The target is the SaV-like protein of an uncultured Caudovirales phage, or possibly one domain of it.

Target sequence: MDFNEYADQLIEEYNLCCKARPKHNAIDIQLLKDSVGKWASHLATQRSWGNDNEIAEACYQLAPRLKELKEQVIFEVLTNGTV

Starting nanobody, numbered sequentially: QVQLVESGGGSVQPGGSLRLSCVVSGYISSIFDIGWFRQVPGKGLEWVSGIFLSDGDTYYADSVKGRFTISQDNAKNTVYLQMNSLKPEDTAMYYCAARLRGDYFSGRFRYWGKGTQVTVSS

All structures and outcomes here are a model's predictions, and none has been tested experimentally.

The first mutant is R99L's kind of broad change in CDR3: R99→L + G107→F. The nanobody's R99 hydrogen-bonds to the target's T45 and S41 backbone, while G107 only grazes A44, T45, S48 and W49. It scores far below the starting design, and the model finds no reliable docking. Leucine cannot make arginine's hydrogen bonds, and phenylalanine may be too large for the glycine's spot, so either could be responsible.

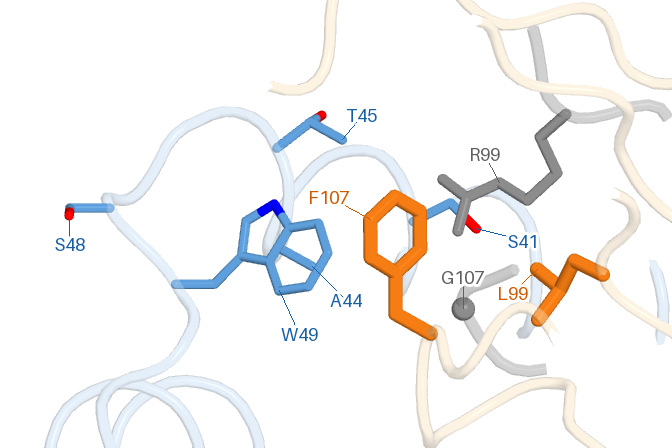
R99→L + G107→F near target S41, T45 and W49, with old side chains gray, new ones orange and target residues blue. Only one of the repeated predictions is pictured each time, with dashes for its possible hydrogen bonds; the description keeps to bonds found in a majority of the models.

Next is F32→V + F52→N + F105→I. F32 in CDR1 rests on the target's G37, K38 and S41, F52 in CDR2 lies against K38, and F105 in CDR3 brushes I11, N15, A40 and A44. By the model, this mutant is much less likely to bind than the start. Its placement is uncertain, plausibly because the aromatic rings around K38 are gone.

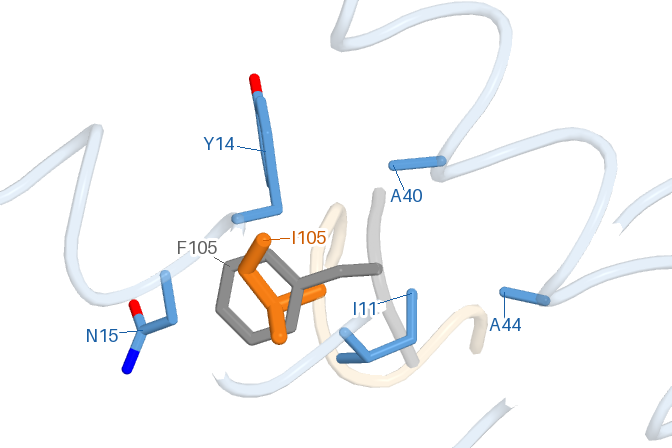
F105→I, overlaid on the starting pose, near target Y14, A40 and A44.

In Y59→N + Y104→H + F105→L, the CDR2 residue Y59 begins against the target's H42. Y104 in CDR3 hydrogen-bonds to Y14 and leans on Y14 and G37, and F105 has only its glancing contacts. The mutant scores far above the start and becomes the current lead.

N59 keeps the H42 contact, H104 makes a backbone hydrogen bond with S41, and L105 settles against Y14 and A40. R99 now bonds to the S41 side chain instead of its backbone, and the framework's D62 no longer sits near the like-charged target E54. Smaller side chains may let CDR3 seat better on the helical surface, though the credit belongs to the set.

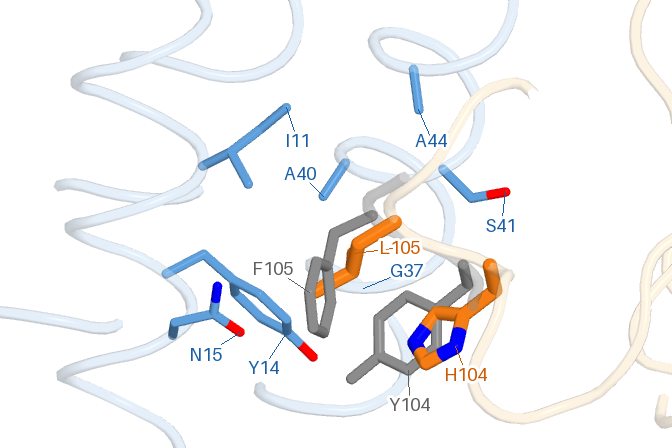
Y104→H and F105→L near target Y14, G37, A40 and S41.

On that background comes F32→L + D33→Y + D55→S. F32 now packs against the target's S41, its neighbor D33 hardly reaches S41, and D55 in CDR2 forms a salt bridge with K38. The result falls far below the current lead, with no dependable binding mode. Serine cannot balance the lysine's charge, and the reshaped CDR1 may add to the damage.

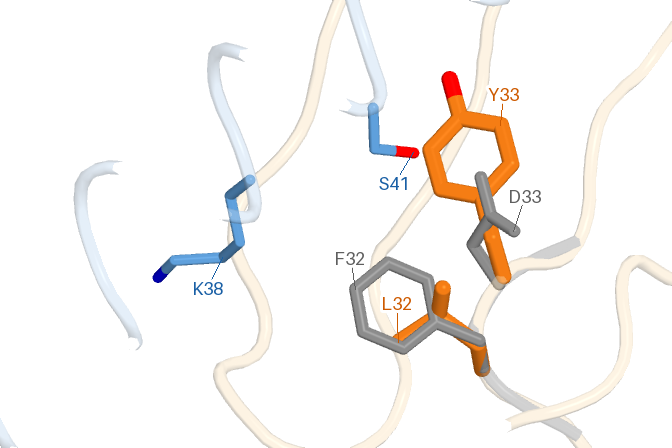
F32→L and D33→Y, overlaid on the lead's pose, beside target K38 and S41.

F52→Q + D55→Q replaces two partners of the target's K38, the ring against it and an aspartate paired with it. The model rates this mutant much less likely to bind and cannot place it with confidence. Glutamine is polar, but it offers neither a broad flat face for the lysine's hydrocarbon stem nor a negative charge for its tip, which may explain the drop.

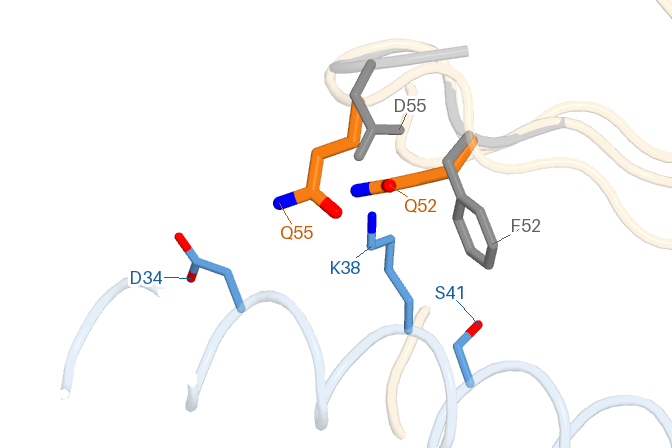
F52→Q + D55→Q, overlaid on the lead's pose, near target D34, K38 and S41.

R99→D + G107→T returns to CDR3, where R99 hydrogen-bonds to the target's S41 and T45, and G107 has a backbone hydrogen bond with W49. It scores far below the current lead, and no convincing complex emerges. Aspartate is probably too short to reach arginine's partners, while a branched threonine could disturb the loop at 107.

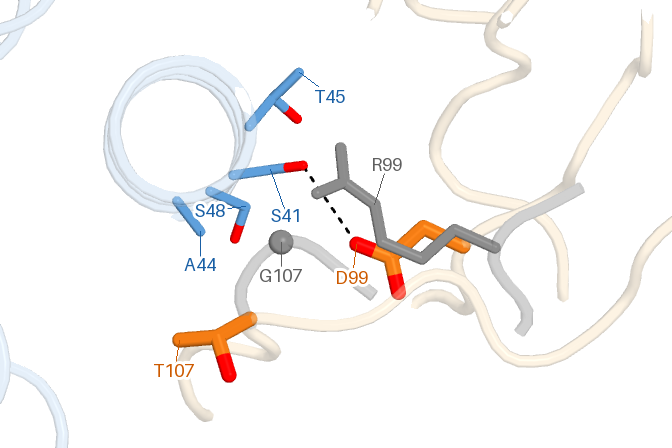
R99→D + G107→T near target S41, A44, T45 and S48.

F32→L + F109→Y alters the ring on the target's S41 and a CDR3 ring that just skims T45 and W49. Binding is far less likely, by the model, and the docking is unresolved. Both replacements look conservative, and the contacts do not explain so large a loss, although F32→L has now appeared in two such mutants.

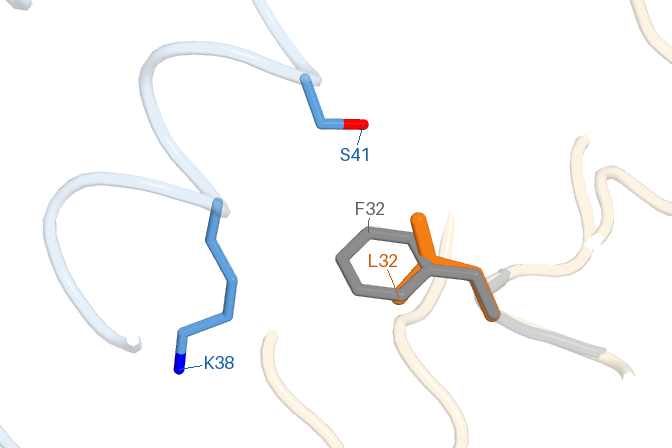
F32→L, overlaid on the lead's pose, beside target K38 and S41.

With F32→K + G107→A, the residues changed are again the one resting on the target's S41 and the glycine bonded to W49. This mutant lands far below the current lead, without a trustworthy pose. A lysine at 32 could be repelled by the nearby target K38, and even a methyl group at 107 may hinder a backbone shape that glycine adopts easily.

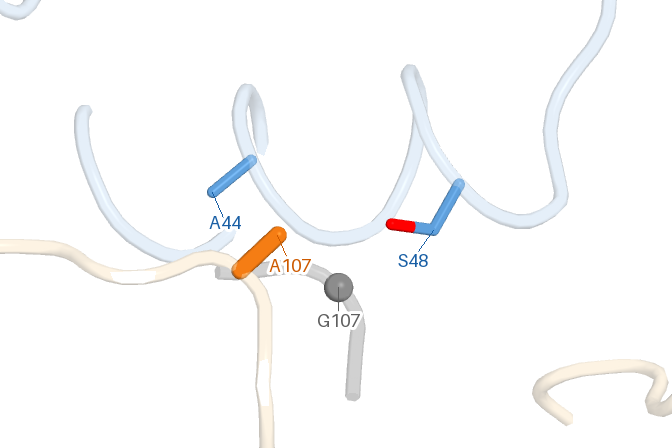
G107→A near target A44 and S48.

D33→Y + N59→Y + S106→L enlarges three side chains. D33 and CDR3's S106 make only faint contact with the target's S41 and A44 respectively, and N59 lies against H42. The mutant scores far below the current lead.

It still docks: Y33 grazes T45, Y59 stays on H42, and L106 finds no steady partner. F52 gains contact with H42, but the framework's W47 loses it, and the bond between H104 and S41 disappears. The added bulk seems to shift the nanobody while providing little useful packing.

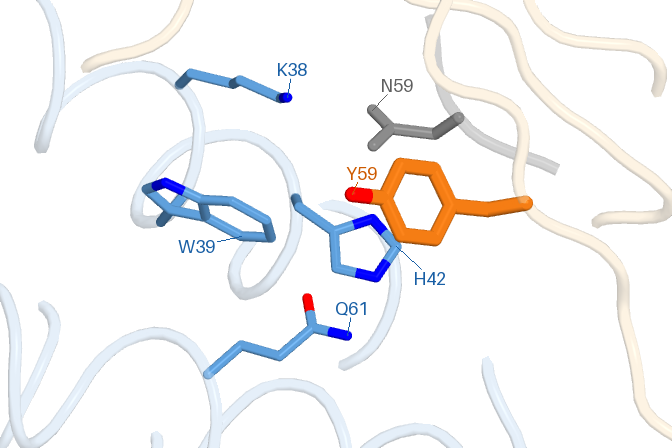
N59→Y near target K38, W39, H42 and Q61.

F52→Y + S106→T adds a hydroxyl to the ring on the target's K38 and a methyl to the serine that brushes A44. By the model, this mutant is more likely to bind, and it takes over as the current lead.

Y52 keeps the packing and adds a hydrogen bond to the K38 backbone, while N59 gains one to H42. T106 remains at the margin. The tyrosine is the likelier contributor, since it adds a polar anchor without giving up the ring, but it is not tested alone.

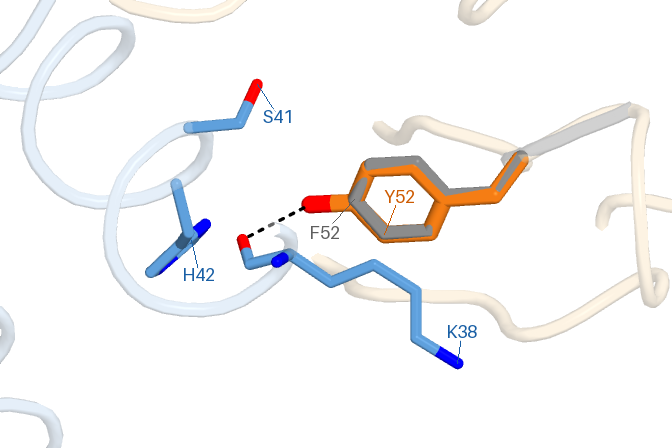
F52→Y near target K38, S41 and H42.

The next mutant is D57→N + G107→D + F109→P. D57 in CDR2 is the other salt-bridge partner of the target's K38, G107 bonds to W49, and F109 lightly touches T45 and W49. It scores far below the current lead, and the model settles on no clear arrangement. Asparagine keeps aspartate's shape without its charge, and swapping out a glycine while adding a proline may well distort CDR3.

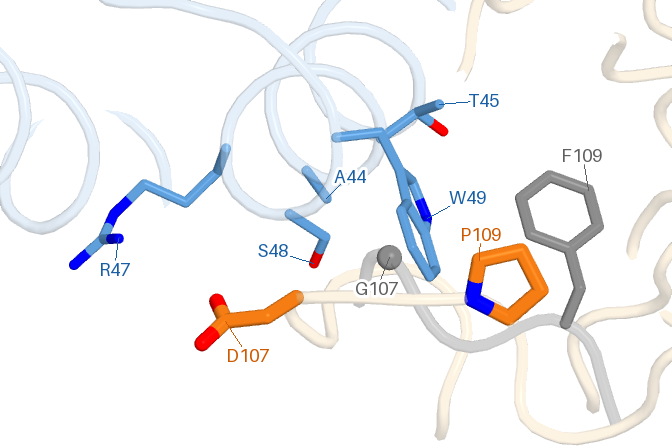
G107→D and F109→P near target A44, T45, S48 and W49.

D55→M + D57→L exchanges both aspartates paired with the target's K38 for hydrophobic residues. The mutant is much less likely to bind, by the model, and has no well-defined pose. Because nothing else changes, this is the most direct evidence that the acidic pair matters, presumably by compensating the lysine's charge.

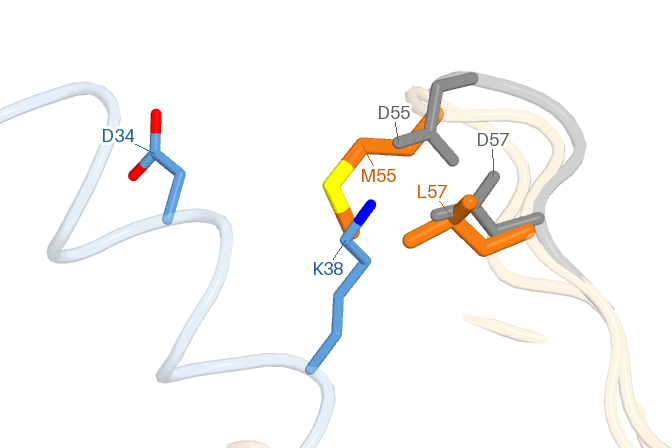
D55→M + D57→L, overlaid on the lead's pose, near target D34 and K38.

Y52→F + R99→Q involves the tyrosine that packs and hydrogen-bonds at the target's K38, and the arginine bonded to S41 and T45. Its score is far below the current lead's, with the docking left uncertain. Earlier designs dock with F52, so suspicion falls mainly on glutamine, which is shorter than arginine and uncharged.

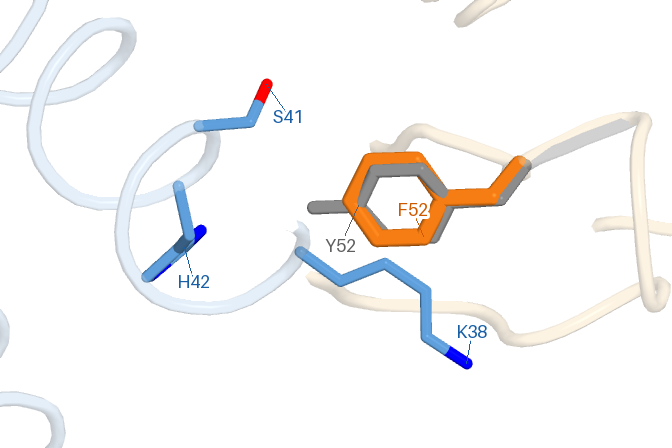
Y52→F, overlaid on the lead's pose, near target K38, S41 and H42.

F32→R + T106→K puts positive charges in place of the ring on the target's S41 and the threonine at the edge of A44. The model finds binding much less likely and offers no credible placement. Repulsion from K38 could contribute, but neutral replacements at 32 also accompany large drops, so losing the ring is the more general explanation.

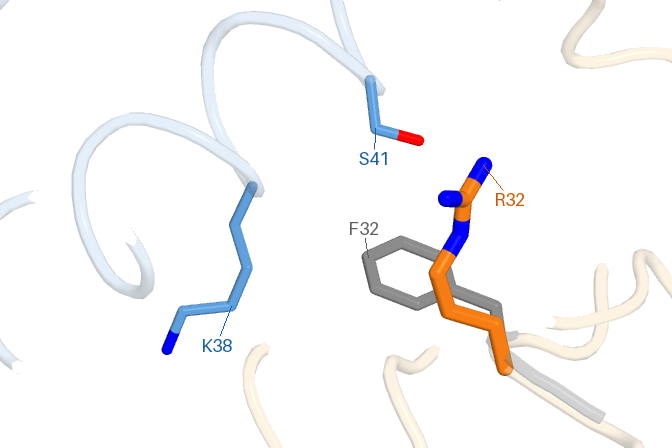
F32→R, overlaid on the lead's pose, beside target K38 and S41.

In D55→T + R99→G + T106→I, the original residues supply a salt bridge to the target's K38, hydrogen bonds to S41 and T45, and a slight touch on A44. The mutant scores far below the current lead and cannot be docked reliably. Removing polar anchors from both CDR2 and CDR3 is probably enough, so little can be said about isoleucine.

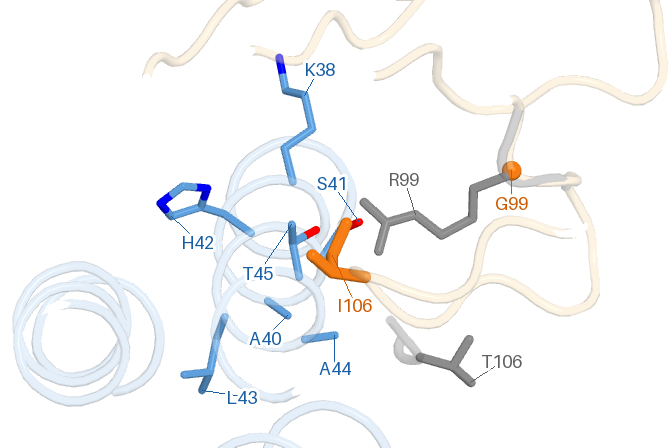
R99→G and T106→I, overlaid on the lead's pose, near target S41, A44 and T45.

Y52→F + L105→I + T106→A changes the tyrosine at the target's K38, the leucine on Y14 and A40, and the threonine skimming A44. This mutant scores below the current lead.

F52 packs against K38 and S41 but lacks the hydrogen bond, I105 keeps Y14 but loses A40, and A106 has no steady contact. F32 picks up G37 and K38, yet the backbone bonds of H104 and G107 vanish, W47 leaves H42, and D62 again approaches the target's E54. These small changes in shape appear to nudge the whole nanobody into a poorer fit.

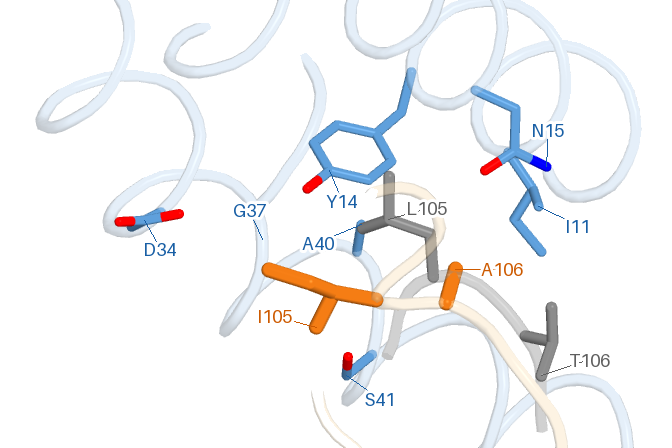
L105→I and T106→A, with the earlier binder overlaid on the new pose, near target Y14, G37 and A40.

The best design overall therefore carries F52→Y + Y59→N + Y104→H + F105→L + S106→T. It scores far above the start, though its predicted interface is only moderately confident.

Final sequence: QVQLVESGGGSVQPGGSLRLSCVVSGYISSIFDIGWFRQVPGKGLEWVSGIYLSDGDTNYADSVKGRFTISQDNAKNTVYLQMNSLKPEDTAMYYCAARLRGDHLTGRFRYWGKGTQVTVSS

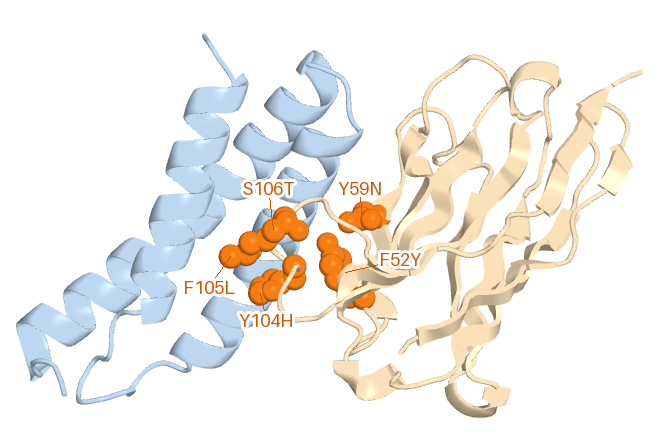
The final complex, with the target pale blue, the nanobody pale orange and side chains that differ from the start as orange spheres.

For this target, the predictions favor a binder that surrounds K38 with aspartates at 55 and 57 and an aromatic ring at 52, preferably tyrosine. Along the same helix, the target's S41 and T45 suit the long hydrogen-bond donor R99, with F32 and the H104 backbone also meeting S41. The target's H42 pairs well with a compact, polar N59, and the Y14/A40 patch with leucine at 105. The target's W49 is covered by the framework's F37, L45 and W112 and bonded to the G107 backbone, while the framework's W47 lies over H42, T45 and Q46. Those framework residues are never varied, so their importance is inferred from contacts.

The predictions disfavor neutralizing the acidic pair, losing the ring at 32 or 52, shortening R99, giving 107 any side chain, or putting a large residue at 106. Every mutant combines replacements, so these preferences are firmer as a pattern than for any single position.